The target is the large ribosomal subunit protein uL1 from Anaeromyxobacter dehalogenans. The site covered by the binder, a nanobody, comprised the face of a group of strands, the loops around them, and the partly helical N-terminal segment.

Target sequence: MAHVAKKYKAAAEKVDRTKRYKLDEAMSLVKQTATKKFDETVDASINLGVDPKHADQVVRGAVVLPHGMGKTVRLAVFAKGDKAKEAQEAGADIVGAEDLAEKIQGGFMDFDKLIATPDMMGVVGRLGKILGPRGLMPNPKVGTVTMDLARAVKEQKAGKVEFRVEKAGIVHVPFGKASFDPDKLKANFSAIMEVIYKAKPQTAKGVYVKNVTLSTTMGPGIKVDLAELAAQHA

Starting nanobody: QVKLEESGGGLVQAGGSLRLSCAASGRTFIIVYVGWFRQTPGKERELVAAINWSGGETHYADSVKGRFTISRDNAKSTVYLQMNSLKPEDTAVYYCAAKLALSYKLYWGPGTQVTVSS

This is the structural model for those sequences.
């Protein structure tokens, strides 16, 4: 018989798997299930009544969380000239061009995110063997390859989160840390749900938000009351 | 509906390195987090490191920060734990666990022994 981790089992026993929790209660409960070993991320899994195989039913979005994600983001930017100045003034921690690429080739990795202007992608592309496996490669589809550096830097620093429905109709999105006050978690979560409700495809049929589950990184899932949630976003 | 297999454990001298792998199969597209836990006889299983499957965000216990690195290769449905500067107190059975979307249950691998000798 496989031995289940005692901390996970104890945390799961606090959660009534047959109950859907009111939002305030859910936010307090999810914090109680958190490990003491590190400050866990709190995530939402949202089951949508969509068929993502159809392009008109793909749900995606981004939102800057009102209370951030609870960590400092060290942001490196590849840009030249006036765009380098723009990035610096917007709050980038490291700005460079070929010189930054040489530092990264030499092992410099003291940053969490990268942004680049399109003209720098020739330089950045040569770093693919280093950046790709770490998930650091800039991408125009998520706004990390852009000419609008002031906006991109400010959004990344403010705690922008992005989401897209997976092929099973589920959105997975982090919205805070277990150390956050429950009210901050609730505000961040509500900002995400506002975007999700506004993104309802015109072609979606039946119930749109079918289930919402909250959890810490490795904690148990906590089901959210869907009637309360729908009323708050009506 | 997810199956996990750990590999890469073994005997190593203090100061040495090992790389653990956790290969996932089945409905891997619903994995949200993968974590490495370790357990010594008579003690509770403890979380060592975790990684967000889609976003790549990592988390570490204080006892391993700077020495261990968790990473993922989603194309291979595999999570790695690079363990450097190993100490005798790192000796344990290491378990991989996957947390699935909408589930409040973890799926566990069978574990792999890591032994660090003086």

Numbering is sequential along each chain and does not follow an antibody scheme. At the outset, the nanobody's CDR3 reached from target Ile170 to target Tyr8, CDR1 lay against target Asp43, Lys167 and His172, and framework residues covered target Phe38 and Met218. All structures and binding outcomes here were computed, and none was measured. Each mutant was made from, and compared with, the best design at that point, called the template.

## Mutant 1: F29L+E57G

The pair F29L+E57G reduced predicted binding. In the template, Phe29 of CDR1 rested on target Lys167, and Glu57 of CDR2 formed salt bridges with target Lys71 and Lys177. Leucine offers less surface, and glycine removes the charge while loosening the backbone. Either could have mattered, but the mutant could not be placed reliably on the target, so its contacts were unknown. Neither change was kept.

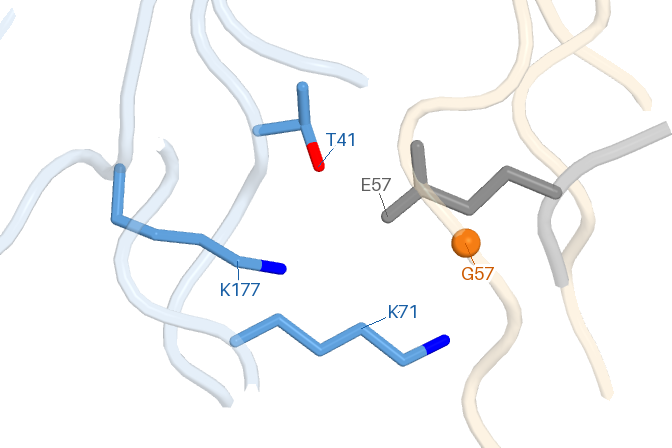
E57G is shown near target Thr41, Lys71 and Lys177, with the old side chain in gray, the new one in orange and target residues in blue. Each close-up shows one of several predicted models, with close polar atoms joined by dashes; the discussion ignores those that don't recur across predictions.

## Mutant 2: Y33F

With Y33F, predicted binding was essentially unchanged. Tyr33 in CDR1 had hydrogen-bonded to target Asp43 and lain against target Thr217. Without the hydroxyl, the ring left Asp43 and sat on target Thr217 and Met218. The nanobody shifted, bringing its Ile30 onto target Glu166 and Ile170 and taking its Phe29 off target Lys167. New packing may have offset the lost hydrogen bond. The template retained tyrosine.

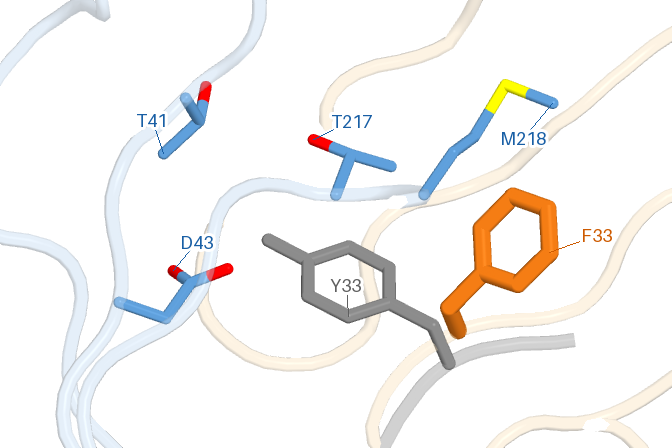
Y33F is shown with target Thr41, Asp43, Thr217 and Met218.

## Mutant 3: K99S

Computed binding went down sharply with K99S. Lys99 in CDR3 had extended along target Met218, donating hydrogen bonds to target Ser215 and the backbone of Thr216 and Gly219. An ammonium group on a long arm suits a loop lined with oxygen atoms, and serine was probably too short to reach them. No dependable arrangement of the complex emerged, and lysine stayed.

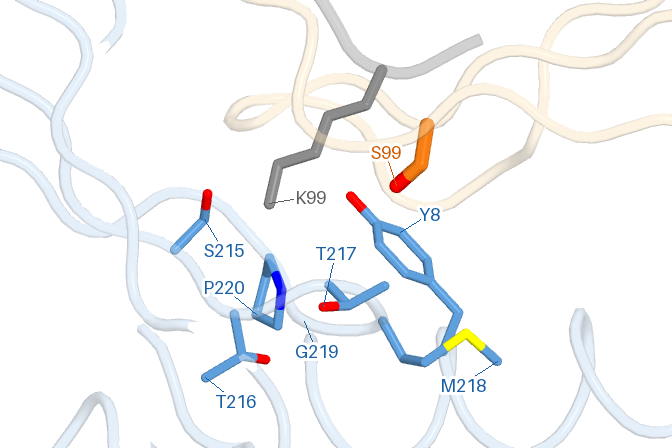
K99S is shown beside target Tyr8 and the stretch from Ser215 to Pro220.

## Mutant 4: K99H

K99H was strongly disfavored by the calculation. Histidine is larger than serine and can donate hydrogen bonds, yet the nanobody's placement was again uncertain. Its ring is shorter than lysine, more rigid and usually neutral. Taken together, the two replacements suggested that the target loop around Met218 needed lysine's reach, its charge, or both. The starting design remained the template.

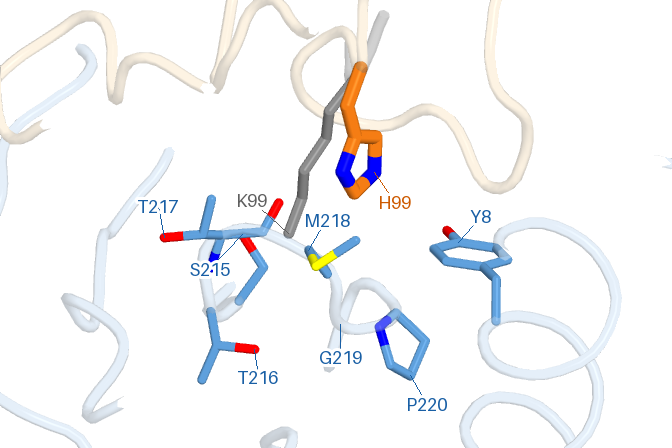
K99H is shown with target Tyr8, Ser215, Thr216, Met218 and Gly219.

## Mutant 5: L102F

The modelled interaction got stronger with L102F. Leu102 in CDR3 had covered target Ser45, Asn47 and Ile170. Phenylalanine held those contacts and spread onto target Ile46, Asn211 and Thr213. Although many of these strand residues are polar, their compact side chains probably made a good bed for a flat ring. Binder Lys99 lost its bond to target Gly219, and binder Tyr104 its contact with target Gly221, but the balance was favorable and this mutant became the template.

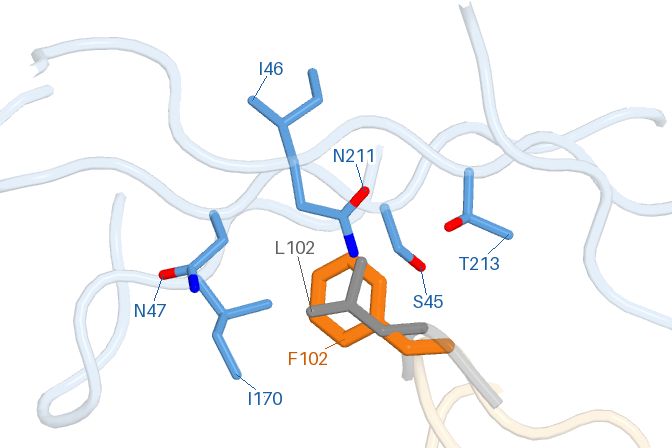
L102F is shown against target Ser45, Ile46, Asn47, Ile170, Asn211 and Thr213.

## Mutant 6: F29K+H59W

F29K+H59W lowered computed binding. Binder Phe29 had leaned on target Lys167 and Ala168, whereas lysine only grazed Ala168 and brought a positive charge toward a loop that already carried one. In CDR2, tryptophan preserved the contact of His59 with target Phe38 but not its hydrogen bond to target Thr41. Gains elsewhere, including the restored bond from binder Lys99 to target Gly219, did not compensate. The cost could not be assigned to either change, and both were dropped.

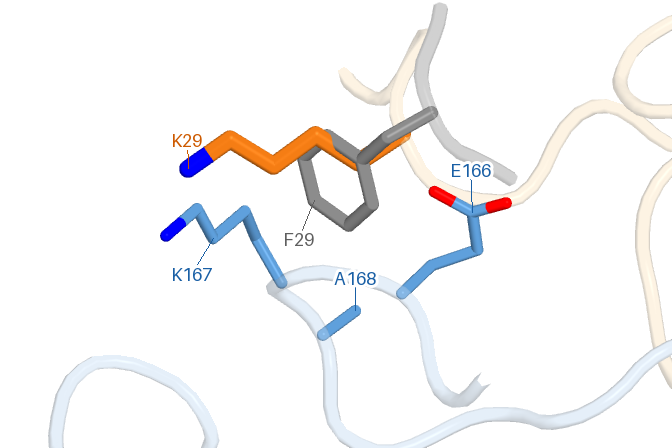
F29K is shown next to target Glu166, Lys167 and Ala168.

## Mutant 7: A101P

A101P left predicted binding about where it was. Ala101 in CDR3 only brushed target Ser45, Ile170 and His172, while proline settled more fully on Ile170 and His172. Binder Tyr33 and Ala50 also picked up target Met218, and binder Phe29 let go of target Ala168. The contacts did not explain why the added packing brought no clear benefit. The change was not adopted in this round.

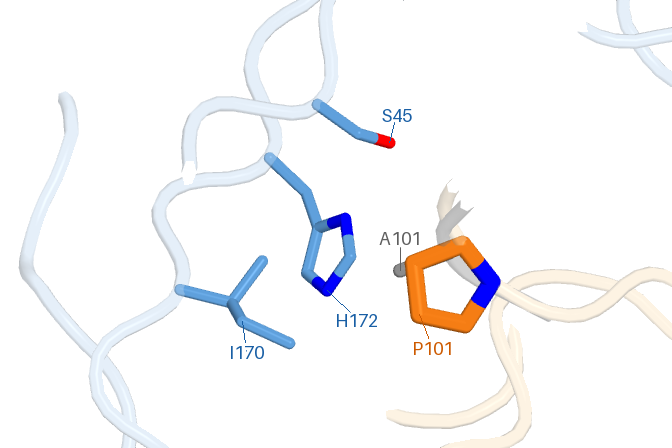
A101P is shown with target Ser45, Ile170 and His172.

## Mutant 8: I30L+K105D

The calculation favored I30L+K105D. In CDR1, Leu30 skimmed target Ile170 and His172 much as isoleucine had. In CDR3, the Lys105 side chain had lacked a steady partner, whereas aspartate formed a salt bridge with target Arg17, and neighboring binder Tyr104 gained contact with target Val15 and Pro220. An acid suits the target's lysine- and arginine-rich N-terminal segment, so the charge reversal was a plausible contributor, though neither change was tested alone. Both entered the template.

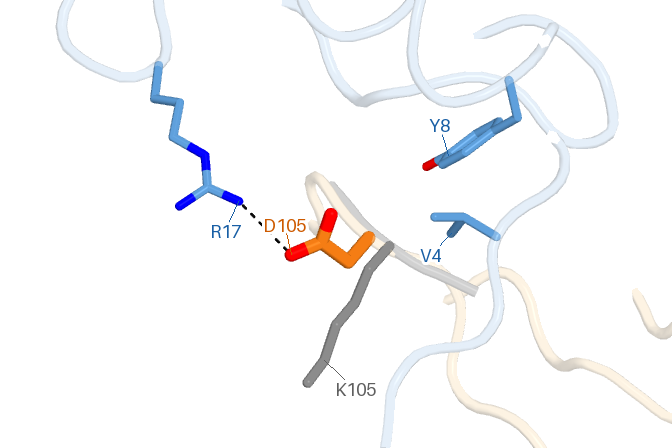
K105D is shown with target Val4, Tyr8 and Arg17.

## Mutant 9: F102Y

F102Y weakened the modelled interaction. Binder Phe102 had lain across target Ser45, Ile46, Asn47, Ile170 and Asn211, but tyrosine kept only Ile170. The main-chain hydrogen bond between binder Ser103 and target Gly221 also disappeared. Polar neighbors do not guarantee a place for a hydroxyl, and this one probably lacked the room or a well-placed partner, displacing the ring. Phenylalanine was retained.

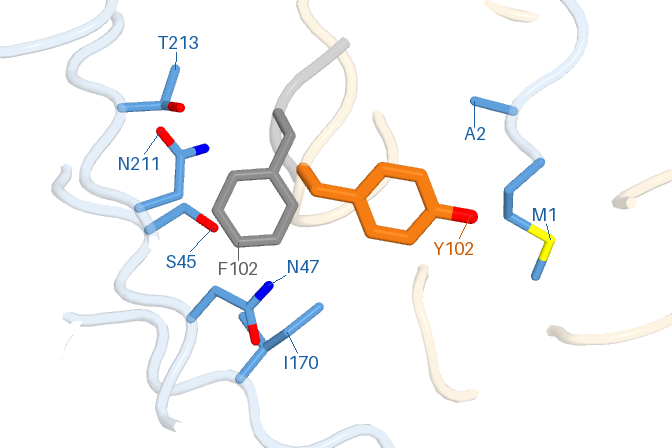
F102Y is shown among target Ser45, Asn47, Ile170, Asn211 and Thr213.

## Mutant 10: A101R

Predicted binding was reduced by A101R. Where the binder's alanine had made only glancing contact, arginine lay on target Ile170 and formed a salt bridge with target Glu166. Meanwhile, binder Phe29, Lys99 and Tyr104 lost their packing against target Ala168, Met218 and Pro220, respectively. A surface salt bridge often yields little once both charges shed water, and accommodating the long side chain may have cost more. The change was discarded.

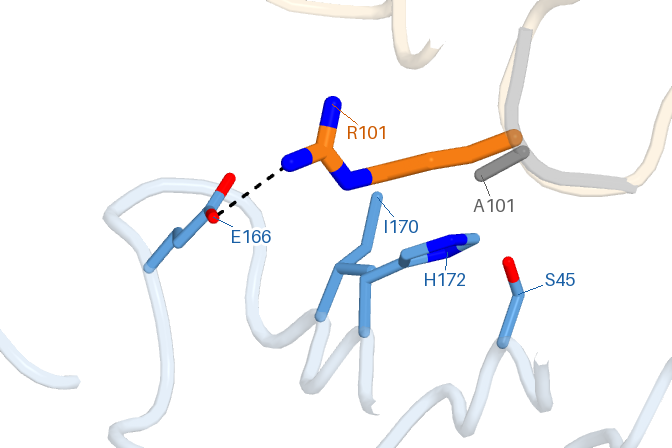
A101R is shown with target Ser45, Glu166, Ile170 and His172.

## Mutant 11: Y104P

With Y104P, computed binding fell steeply. Tyr104 in CDR3 had nestled among target Ala12, Val15, Arg17 and Pro220, hydrogen-bonding to the Ala12 backbone. Proline kept only Arg17 from that group and made a backbone hydrogen bond to target Tyr8. The nanobody moved, breaking the bond from its Ser103 to target Gly221 and lifting its His59 off target Phe38. Both the missing aromatic ring and the constrained backbone may have contributed. Tyrosine stayed.

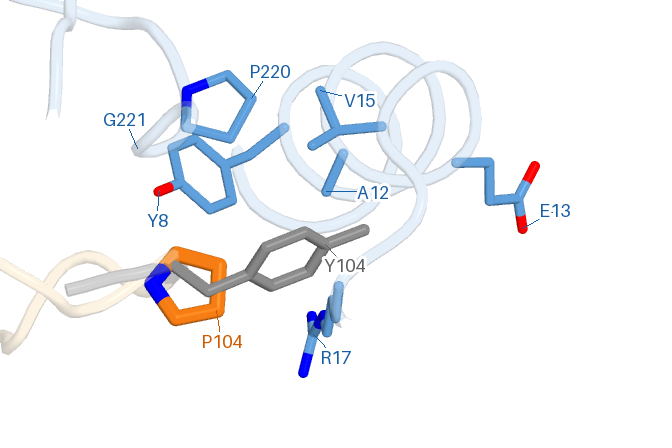
Y104P is shown with target Tyr8, Ala12, Val15, Arg17, Pro220 and Gly221.

## Mutant 12: A101P

A101P, now made on the template carrying Leu30 and Asp105, improved predicted binding. Proline again turned a light touch on target Ile170 into real packing. Binder Tyr33 gained a hydrogen bond to target Thr41, and framework Glu46 and Ala61 closed against target Lys37, while binder Phe29 left target Ala168. Proline may have steadied a CDR3 shape that suited this template, although the contacts did not establish why its earlier effect had been neutral. It was carried forward.

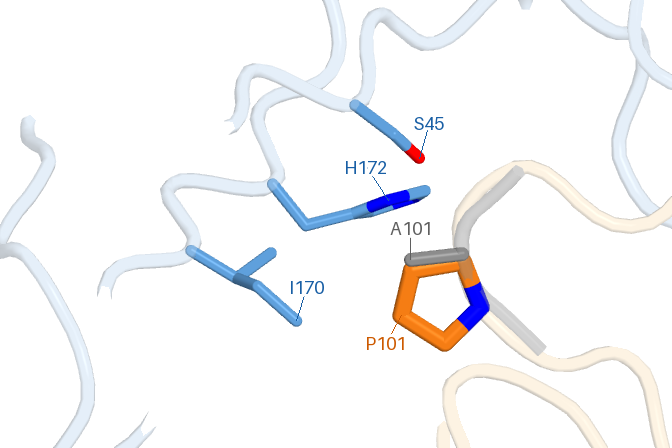
A101P is shown beside target Ser45, Ile170 and His172.

## Mutant 13: P101Y+Y104W

The modelled interaction got much weaker with P101Y+Y104W. Locally, little looked amiss: binder Tyr101 touched target Ile170 and His172, and binder Trp104 preserved the hydrogen bonds to the backbone of target Ala12 and Val15. Tryptophan did give up target Lys7 and Pro220, and binder Tyr33 lost its bond to target Thr41. These differences hardly accounted for so large a drop. Extra bulk or the loss of proline's rigidity may have been involved, and neither change was kept.

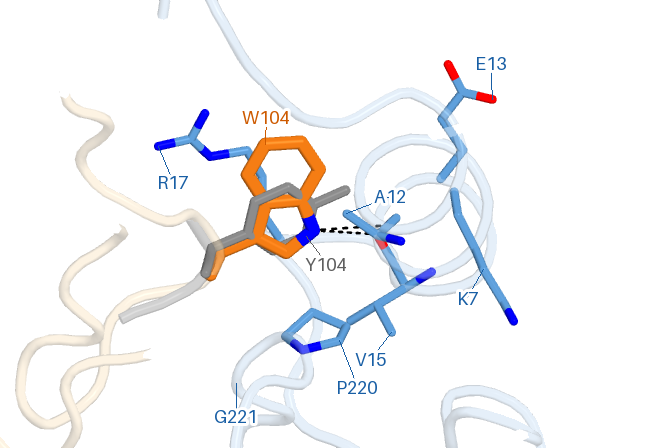
Y104W is shown with target Lys7, Ala12, Val15, Arg17 and Pro220.

## Mutant 14: Y33K+F102M

Y33K+F102M was heavily disfavored by the calculation. Binder Lys33 made a salt bridge with target Asp43 in place of tyrosine's hydrogen bonds to target Thr41 and Asp43. Binder Met102 covered most of phenylalanine's patch but missed target Ile170, and binder Ser103 lost its bond to target Gly221. Both changes exchanged a rigid ring for a flexible chain, which is costlier to hold in place and may explain the result. Their effects could not be separated, and the template stood.

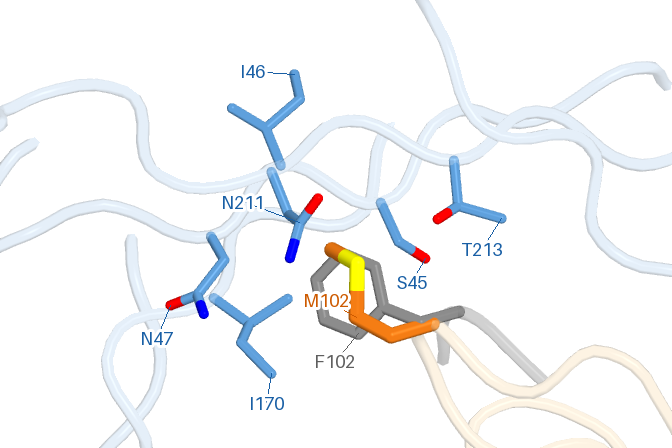
F102M is shown against target Ser45, Ile46, Asn47, Ile170, Asn211 and Thr213.

## Mutant 15: Y33L+S103N

Y33L+S103N greatly reduced predicted binding. The mutant had no trustworthy placement, so any explanation rested on the template. Leucine could not reproduce the hydrogen bonds from binder Tyr33 to target Thr41 and Asp43, and unlike the phenylalanine tolerated earlier, it also lacked the ring. Binder Ser103 had engaged target Gly221 through its backbone, so asparagine could have acted indirectly, by crowding or reshaping CDR3. Both changes were set aside.

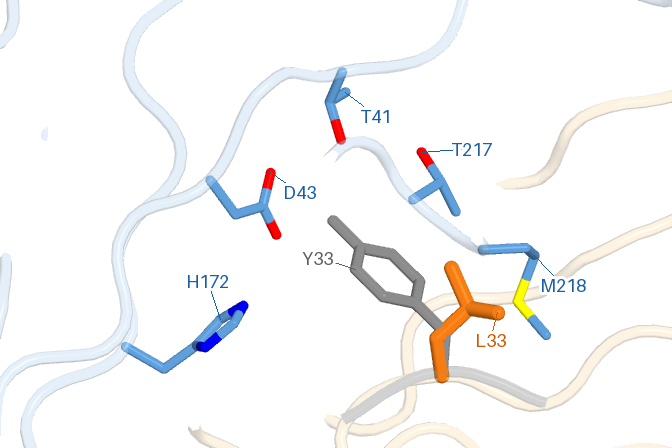
Y33L is shown with the mutant laid onto the template's pose, near target Thr41, Asp43, His172, Thr217 and Met218.

## Mutant 16: F102Y+Y104Q

Computed binding went far down with F102Y+Y104Q. Binder Tyr102 again held only target Ile170. Binder Gln104 touched target Arg17 and hydrogen-bonded to the backbone of target Gly221, but it abandoned target Lys7, Ala12, Val15 and Pro220. The drop exceeded that for F102Y alone, suggesting an added cost from losing the ring at 104, although the templates differed. Neither change was retained.

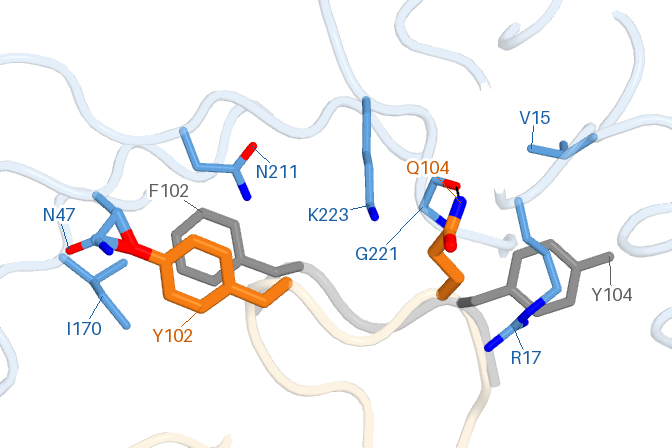
Y104Q and F102Y are shown with target Val15, Arg17, Asn47, Ile170, Asn211 and Gly221.

The best design overall was mutant 12, which carried I30L+A101P+L102F+K105D and had far better predicted binding than the starting nanobody.

Final sequence: QVKLEESGGGLVQAGGSLRLSCAASGRTFLIVYVGWFRQTPGKERELVAAINWSGGETHYADSVKGRFTISRDNAKSTVYLQMNSLKPEDTAVYYCAAKLPFSYDLYWGPGTQVTVSS

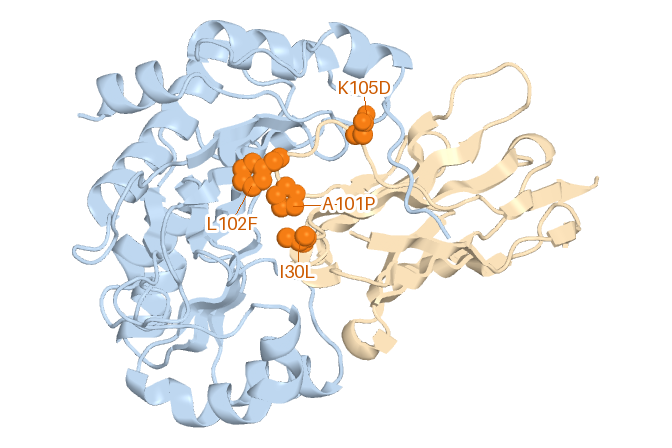
The whole final complex is shown with the target in pale blue, the binder in pale orange and side chains that differ from the start as orange spheres.

Against this target, the predictions favored an interface built around CDR3. They preferred lysine at binder position 99 to reach target Ser215 and the adjoining loop, phenylalanine at 102 across the target's strands, and tyrosine at 104 among target Ala12, Val15, Arg17 and Pro220. A compact proline at 101 against target Ile170 helped in one background, and aspartate at 105 facing target Arg17 was favored together with Leu30. The backbone bond from binder Ser103 to target Gly221 appeared worth preserving. Outside CDR3, the results were consistent with an aromatic ring at 33, and the best design retained Phe29, Glu57 and His59, with the untested framework residues Phe37 and Leu47 covering target Met218.

The predictions argued against shorter side chains at binder position 99, a hydroxyl on the ring at 102, arginine at 101 and proline at 104. Paired changes that enlarged 101 and 104, or removed the ring at 29, 33 or 104, also fared poorly. A new salt bridge did not by itself ensure stronger predicted binding, and closely fitting rings were the features most worth protecting.